# Fitting a nanobody to a DUF1652 protein

The surface this nanobody covers is an exposed strand edge and the helical face beside it, on a DUF1652 domain-containing protein from Pseudomonadaceae. All structures and outcomes here are computed, not measured in an assay.

Target: MKRSEHLTVTDIETVLNNSMRSVRSKCRVEADRTLTVQLNYQDEDFTVVGISRDQYRDVQSLRQLGRHLLEEIEATIIMSAMRNNTSLRAKAQAH

Starting nanobody: DVQLQASGGGSVQAGGSLRLSCVASQNISSLSSMGWYRQVPGSQRERVALISNGIRFYAGSVEGRFTISRDNAKNSIYLQMNNLKPEDSAVYYCRARDSGTYWGQGTQVTVSS

Predicted starting complex, target first:
């Protein structure tokens, strides 16, 4: 008997939380079988929708998903931090 | 460089709706992500919604009320904003990202109670 590869919502949450250590996640599977993930990162909340079954079908796919989500979240935050550090850039460029 | 032109801002009563549009000067299929940010004076720009590889991200404060969409044929993304609240008042910016980051000019949204 093959062990089922159908991950429960709790299994998905566990893998994502381990893959995105700075992020807490809660998940639900929608009626159209897409995954919805609610993320909390540094006190900011995000809702991610439209994740296809192929992206959450197994642990390997979930780890790739976690890296992709974290890259998008961090890319946005890094840009905001860069703009907030304009005074530091000015000091570095000063003669 | 990608040029972005945002439109659709305006004034509306609380509970109303607006639809923002952002047109890119280049084929948006080559961009890694596109999205909407907003800023009130004295605050940092905050993420509102973005699309990356078909996956849509929403700030928790707008989830269920705002919908981002993409039309590759028109090189455009849209933000449908429903059940608007005074807290949604801000300048809204379109953003595109590939190896670099590109911003459009802002469009003002004002929601009165």
């Amino acid at each position: 008997m093959k062990r089922s590869e159908h991950l429960t919502v709790t299994d998905i949450e566990t893998v994502l939380n381990n893959s995105m250590r700075s992020v807490r996640s809660k998940c639900r599977v929608e009626a159209d079988r897409t995954l919805t993930v609610q993320l909390n990162y540094q006190d900011e909340d995000f809702t991610v929708v439209g994740i296809s079954r192929d992206q959450y079908r197994d642990v390997q796919s979930l780890r790739q998903l976690g890296r992709h989500l974290l890259e998008e979240i961090e890319a946005t935050i890094i840009m905001s931090a860069m703009r907030n550090n304009t005074s530091l850039r000015a000091k570095a460029q000063a003669h | 460089d990608v040029q972005l032109q945002a439109s659709g801002g305006g004034s509306v009563q609380a509970g109303g709706s607006l639809r923002l549009s952002c047109v890119a000067s280049q084929n948006i299929s080559s961009l890694s992500s596109m999205g909407w940010y907003r800023q009130v004076p004295g605050s940092q720009r905050e993420r509102v919604a973005l699309i990356s590889n078909g996956i849509r991200f929403y700030a928790g404060s707008v989830e269920g009320r705002f919908t981002i969409s993409r039309d590759n044929a028109k090189n455009s993304i849209y933000l449908q904003m429903n059940n608007l609240k005074p807290e949604d008042s801000a300048v809204y910016y379109c953003r595109a990202r590939d190896s670099g980051t590109y911003w459009g000019q802002g469009t003002q949204v004002t929601v009165s109670s």

Numbering runs sequentially along each chain, not by an antibody scheme. Every replacement is made in the binder and judged against the baseline, the best design so far.

## Round 1: p.Ser52Pro, p.Gly54Ile, p.Tyr58Val

In CDR2, Ser52 hydrogen-bonds to target His68 and Glu72, and Gly54 grazes target Gly50. Tyr58 pairs its backbone with target Thr47 and packs against target Val49. How do proline, isoleucine and valine, respectively, compare?

Prediction: They fall far short. No reliable pose emerges, so the cause cannot be assigned.

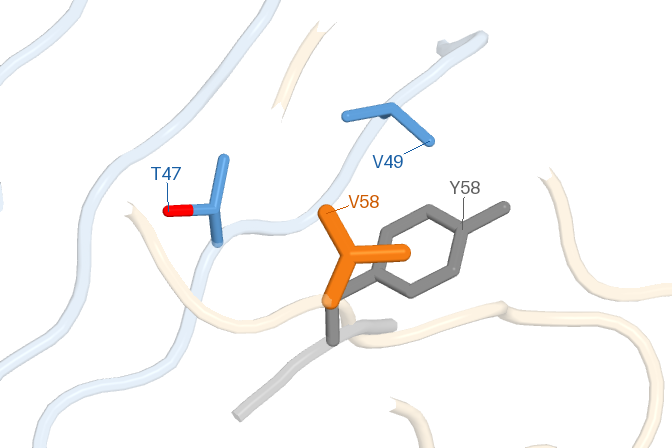
p.Tyr58Val beside target Thr47 and Val49, with the old side chain gray, the new one orange and target residues blue. Only one of the repeated predictions is pictured each time, with dashes for its possible hydrogen bonds; the text goes by what most predictions agree on, which may be fewer bonds.

## Round 2: p.Ile55Val, p.Phe57Tyr, p.Tyr58Leu

Alongside Tyr58, Ile55 rests on target Ile51 and Gln55, and Phe57 on target Val48, Leu69 and Glu72. Is this variant expected to bind more strongly?

Prediction: No, far more weakly. The pose is again too uncertain to interpret.

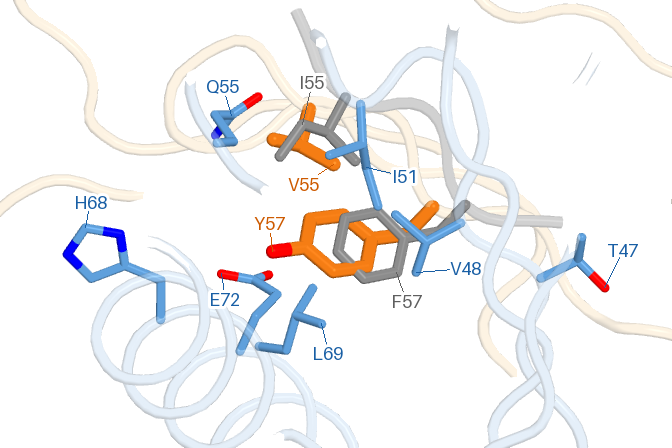
p.Phe57Tyr and p.Ile55Val near target Val48, Ile51, Gln55, Leu69 and Glu72.

## Round 3: p.Arg95Trp

Arg95, in CDR3, only brushes target Thr76 and Met79. Would tryptophan strengthen the grip?

Prediction: Yes, it strengthens binding and becomes the baseline. Trp95 packs against both residues; its broad ring probably suits this uncharged helical patch.

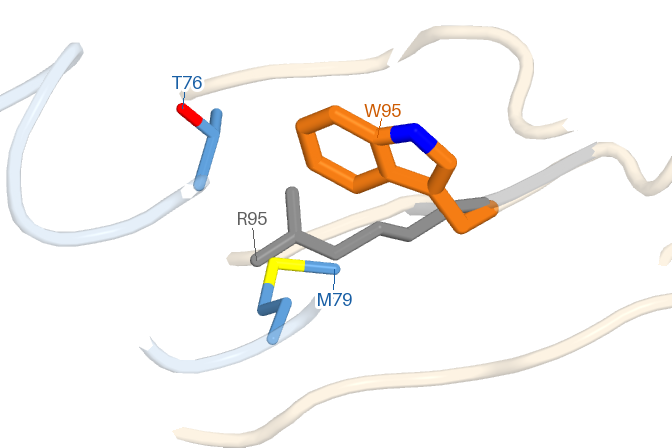
p.Arg95Trp near target Thr76 and Met79, with the old binder overlaid on the new pose.

## Round 4: p.Leu50Ser, p.Tyr58Ile

Leu50, in CDR2, lightly contacts target Glu72 and Thr76, while Tyr58 lies along the target strand. How does this pair compare in affinity?

Prediction: It outperforms the baseline and replaces it. Ser50 has no stable contact, and Ile58 keeps the backbone bond but loses target Val49. Binder Arg47 gains a salt bridge to target Glu44, and binder Arg45 packs against target Arg83. These indirect changes may explain the gain, but neither replacement is isolated.

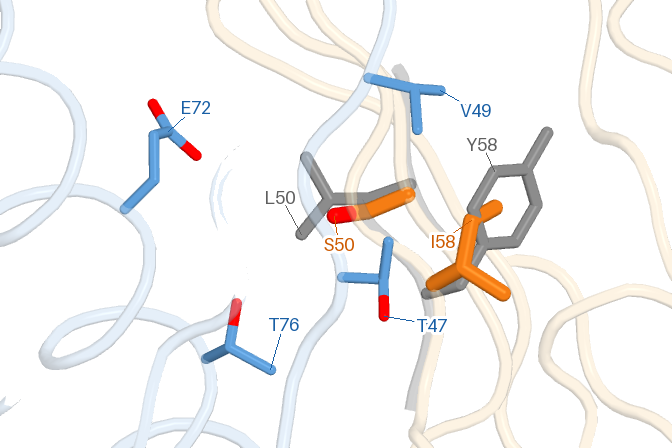
p.Tyr58Ile and p.Leu50Ser near target Thr47, Val49, Glu72 and Thr76.

## Round 5: p.Arg56Met, p.Phe57Ile, p.Trp95Arg

Arg56, in CDR2, pairs backbones with target Val49 and packs against it. Phe57 contacts target Val48, Leu69, Glu72 and Ile73; Trp95 covers target Met79. Is stronger binding expected?

Prediction: No, it appears comparable, and the baseline stays. The pose shifts. Met56 preserves the contacts, Ile57 trades target Ile73 for Phe46, and Arg95 just reaches target Ala75. Gains and losses may cancel.

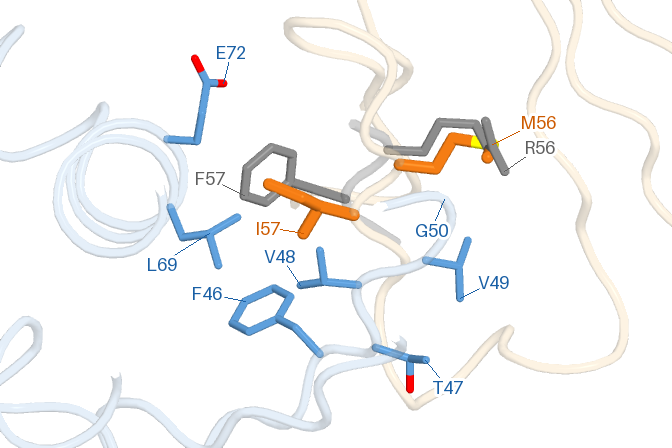
p.Phe57Ile and p.Arg56Met near target Phe46, Val48, Val49, Leu69 and Glu72.

## Round 6: p.Arg56Phe

Arg56 lies against target Val49. Would an aromatic ring tighten the grip?

Prediction: No, it weakens it. Phe56 keeps the local contacts, but the bonds from binder Ser33 to target Glu72 and from binder Arg47 to target Glu44 disappear. A rigid ring may disturb the wider fit.

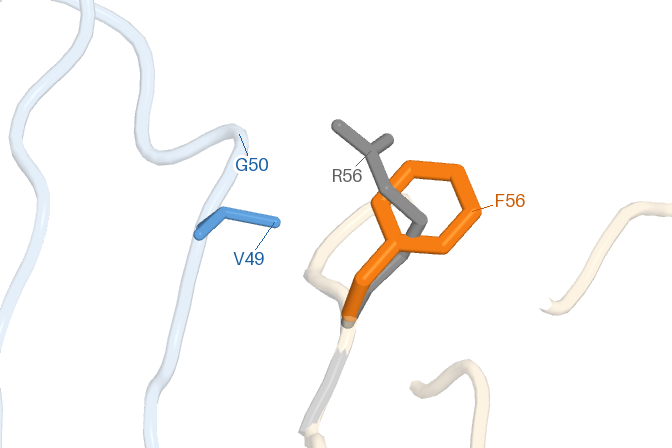
p.Arg56Phe beside target Val49 and Gly50.

## Round 7: p.Ser33Pro, p.Arg56His

Ser33, in CDR1, hydrogen-bonds to target Glu72, and Arg56 holds target Val49. How do proline and histidine compare?

Prediction: They fall far short. His56 retains Val49, but Pro33 has no hydroxyl to offer Glu72, and the salt bridge to target Glu44 goes. Either replacement could contribute.

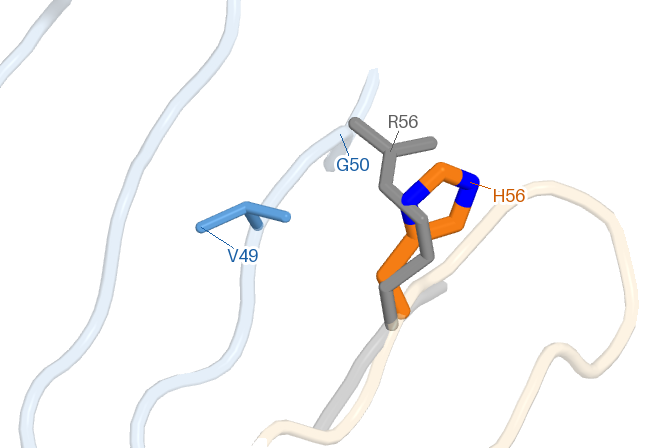
p.Arg56His beside target Val49 and Gly50.

## Round 8: p.Ser33Lys

Ser33 offers a small hydroxyl to the acidic target Glu72. Is a positively charged lysine expected to bind more strongly?

Prediction: No, far more weakly. Lys33 forms a salt bridge with Glu72, yet binder Ser52 loses target His68 and binder Arg47 loses target Glu44 and Ile77. The long side chain probably crowds the site.

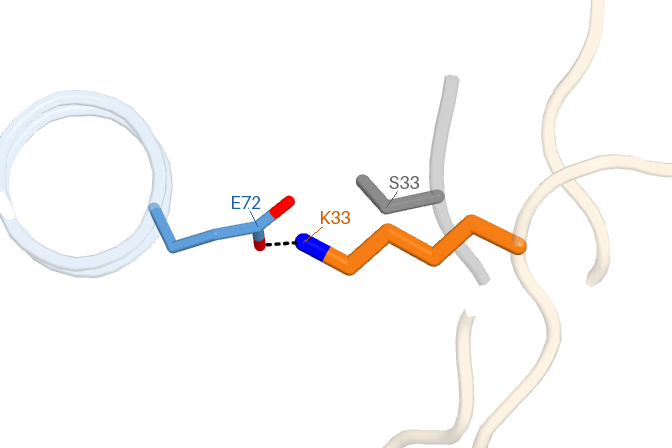
p.Ser33Lys beside target Glu72.

## Round 9: p.Arg56Met, p.Phe57Tyr, p.Ile58Tyr

Arg56 and Ile58 pair with the target strand, while Phe57 sits between strand and helix. Would this trio strengthen the grip?

Prediction: Yes, and it becomes the baseline. Met56 and Tyr57 keep their predecessors' contacts, Tyr58 regains packing on target Val49, and binder Arg47 bonds to the backbone of target Asp45. Fuller strand coverage may help, though the credit cannot be divided.

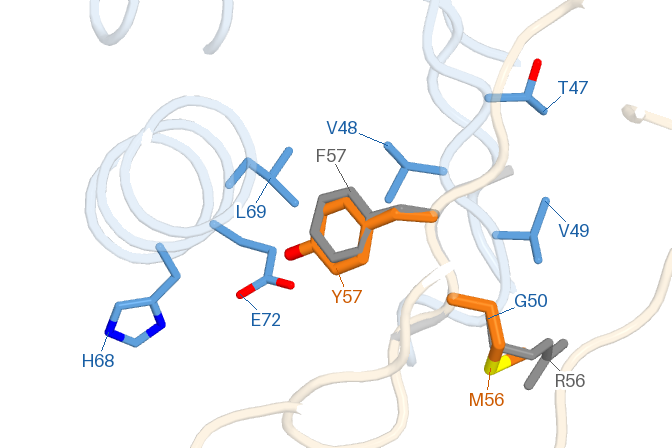
p.Phe57Tyr and p.Arg56Met near target Val48, Val49, Leu69 and Glu72.

## Round 10: p.Gly54Met, p.Arg97Trp

Gly54 skims target Gly50. Arg97, in CDR3, forms a salt bridge with target Glu72 and packs against target Ala75. How do larger nonpolar residues compare?

Prediction: They fall far short. Met54 adds no real contact, and Trp97 finds no lasting partner. Losing the charge pair plausibly hurts, but Met54 may share the cost.

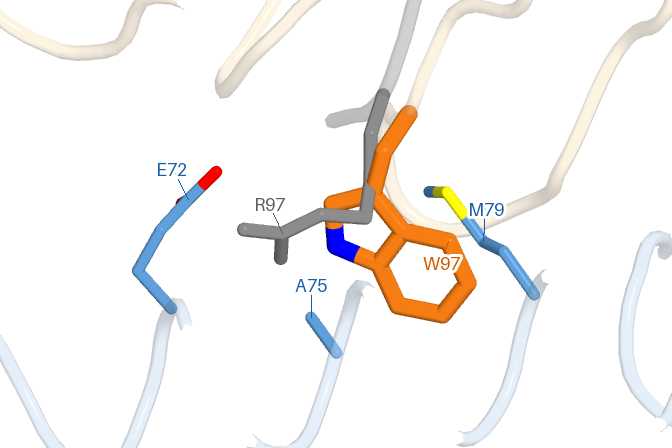
p.Arg97Trp near target Glu72, Ala75 and Met79.

## Round 11: p.Ser33Gly

Ser33 still bonds to target Glu72. Is binding expected to improve without its side chain?

Prediction: No, it appears weaker. That bond vanishes, and binder Tyr37 loses contacts with target Thr76, Met79 and Ser80. Serine seems to supply polarity at a size that fits.

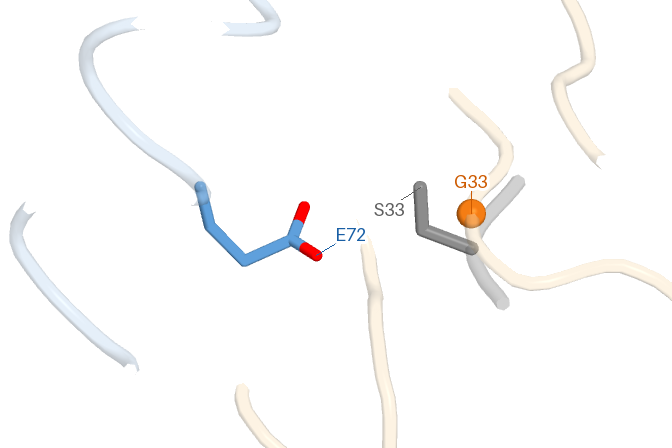
p.Ser33Gly beside target Glu72.

## Round 12: p.Trp95Arg

Trp95 covers target Thr76 and Met79. Would restoring arginine alone strengthen the grip?

Prediction: No, it weakens it. Arg95 merely brushes target Ala75 and Thr76, and binder Tyr37 loses helix contacts. As in round 3, ring packing appears preferable; the other replacements in round 5 may have masked this.

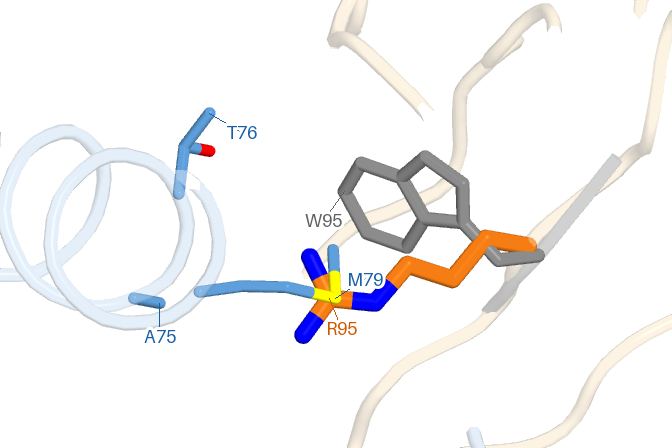
p.Trp95Arg near target Ala75, Thr76 and Met79, with the old binder overlaid on the new pose.

## Round 13: p.Ser50Leu, p.Ile55Ala, p.Trp95Arg

Ser50 now hydrogen-bonds to target Glu72, Ile55 rests on target Ile51, and Trp95 covers the helix. How does replacing them together compare?

Prediction: It falls far short. The pose shifts, and Leu50 and Ala55 make only glancing contacts. Arg95 forms a salt bridge with Glu72, which apparently cannot offset the lost packing and hydrogen bonding.

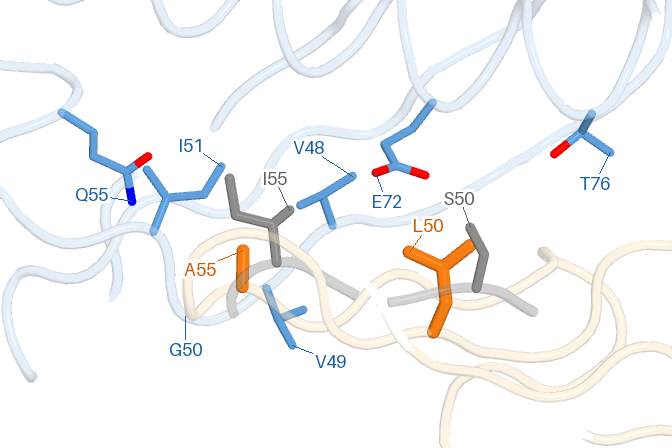
p.Ile55Ala and p.Ser50Leu near target Val49, Ile51, Glu72 and Thr76.

## Round 14: p.Tyr58Ser

Tyr58 pairs backbones with target Thr47 and covers target Val49. Is serine expected to bind more strongly?

Prediction: No, more weakly. The backbone bond survives, but the packing goes, suggesting that the ring contributes. Ile58 also lacked this packing in round 4, where Ser50 may have compensated.

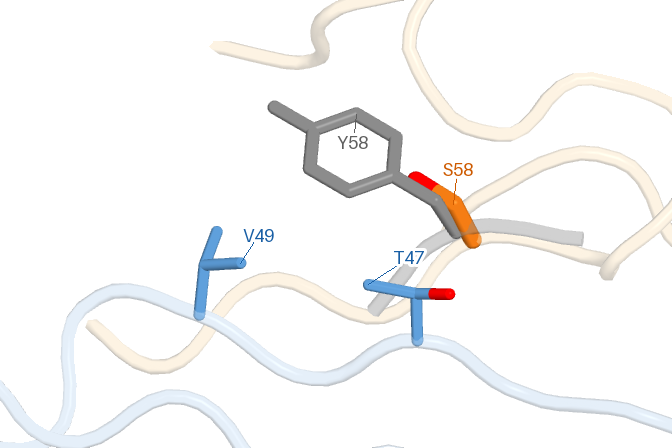
p.Tyr58Ser beside target Thr47 and Val49.

## Round 15: p.Gly54Leu

Gly54 has only faint contact with target Gly50. Would leucine strengthen the grip?

Prediction: No, it weakens it. Leu54 gains no packing, and the contacts explain little. The loop may need glycine's backbone freedom.

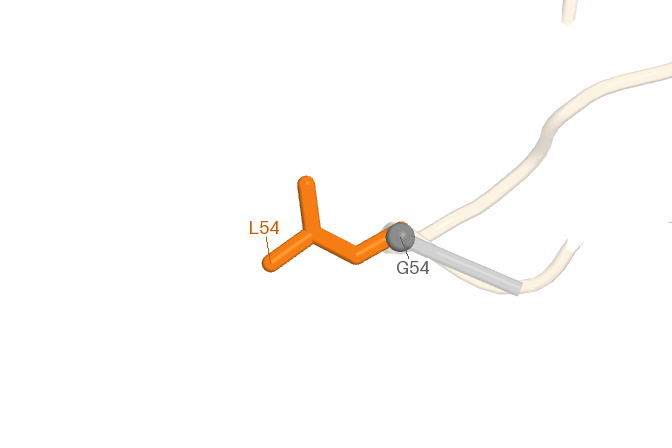
p.Gly54Leu, with no target residue close enough to draw.

## Round 16: p.Tyr57Ile

Tyr57 spans target Val48, Leu69, Glu72 and Ile73. How does isoleucine compare?

Prediction: It falls short. Ile57 packs only on the strand, at target Phe46 and Val48, and binder Ser50 loses its bond to Glu72. A ring probably reaches the helix more reliably, although isoleucine managed it in the shifted pose of round 5.

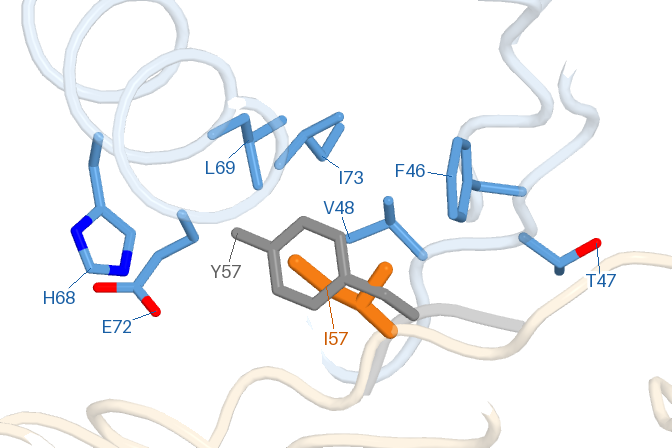
p.Tyr57Ile near target Phe46, Val48, Leu69, Glu72 and Ile73.

## Round 17: p.Ser50Leu, p.Ile55Ala, p.Tyr57Phe

Ser50 bonds to target Glu72, Ile55 meets target Ile51, and Tyr57 bridges strand and helix. Is this variant expected to bind more strongly?

Prediction: No, far more weakly. Leu50 loses the bond, Ala55 makes scant contact, and Phe57 misses target Ile73. The pair shared with round 13 is the likely cause, though its members are never separated.

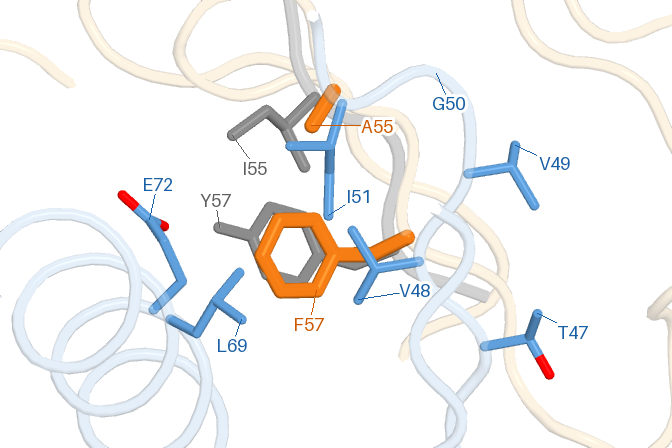
p.Tyr57Phe and p.Ile55Ala near target Val48, Ile51, Leu69 and Glu72.

## What this target wants

The best design comes from round 9 and carries p.Leu50Ser, p.Arg56Met, p.Phe57Tyr and p.Arg95Trp. It is predicted to bind far better than the starting nanobody, with a confidently modelled interface.

Final nanobody: DVQLQASGGGSVQAGGSLRLSCVASQNISSLSSMGWYRQVPGSQRERVASISNGIMYYAGSVEGRFTISRDNAKNSIYLQMNNLKPEDSAVYYCWARDSGTYWGQGTQVTVSS

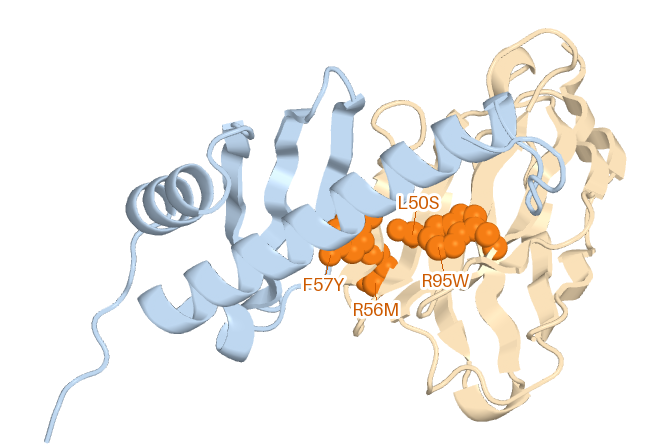
The final complex, with the target pale blue, the binder pale orange and side chains that differ from the start as orange spheres.

Along the target strand, the predictions favor backbone pairing from binder positions 56, 58 and 60 to Val49, Thr47 and Asp45. They favor a flexible side chain at 56, tyrosine at 58, and an aromatic ring at 57 reaching across to the helix. Binder Ile55 covers target Ile51, while binder Arg47 pairs with target Glu44.

On the helix, they favor small hydroxyl groups at binder positions 33 and 50 and arginine at 97 around target Glu72. Tryptophan at 95 covers target Thr76 and Met79, with the binder's framework Tyr37 alongside.

The predictions disfavor bulk at binder position 54, a ring at 56, and either lengthening or removing the side chain at 33. A new salt bridge to target Glu72 appears to be a poor trade when the surrounding fit suffers.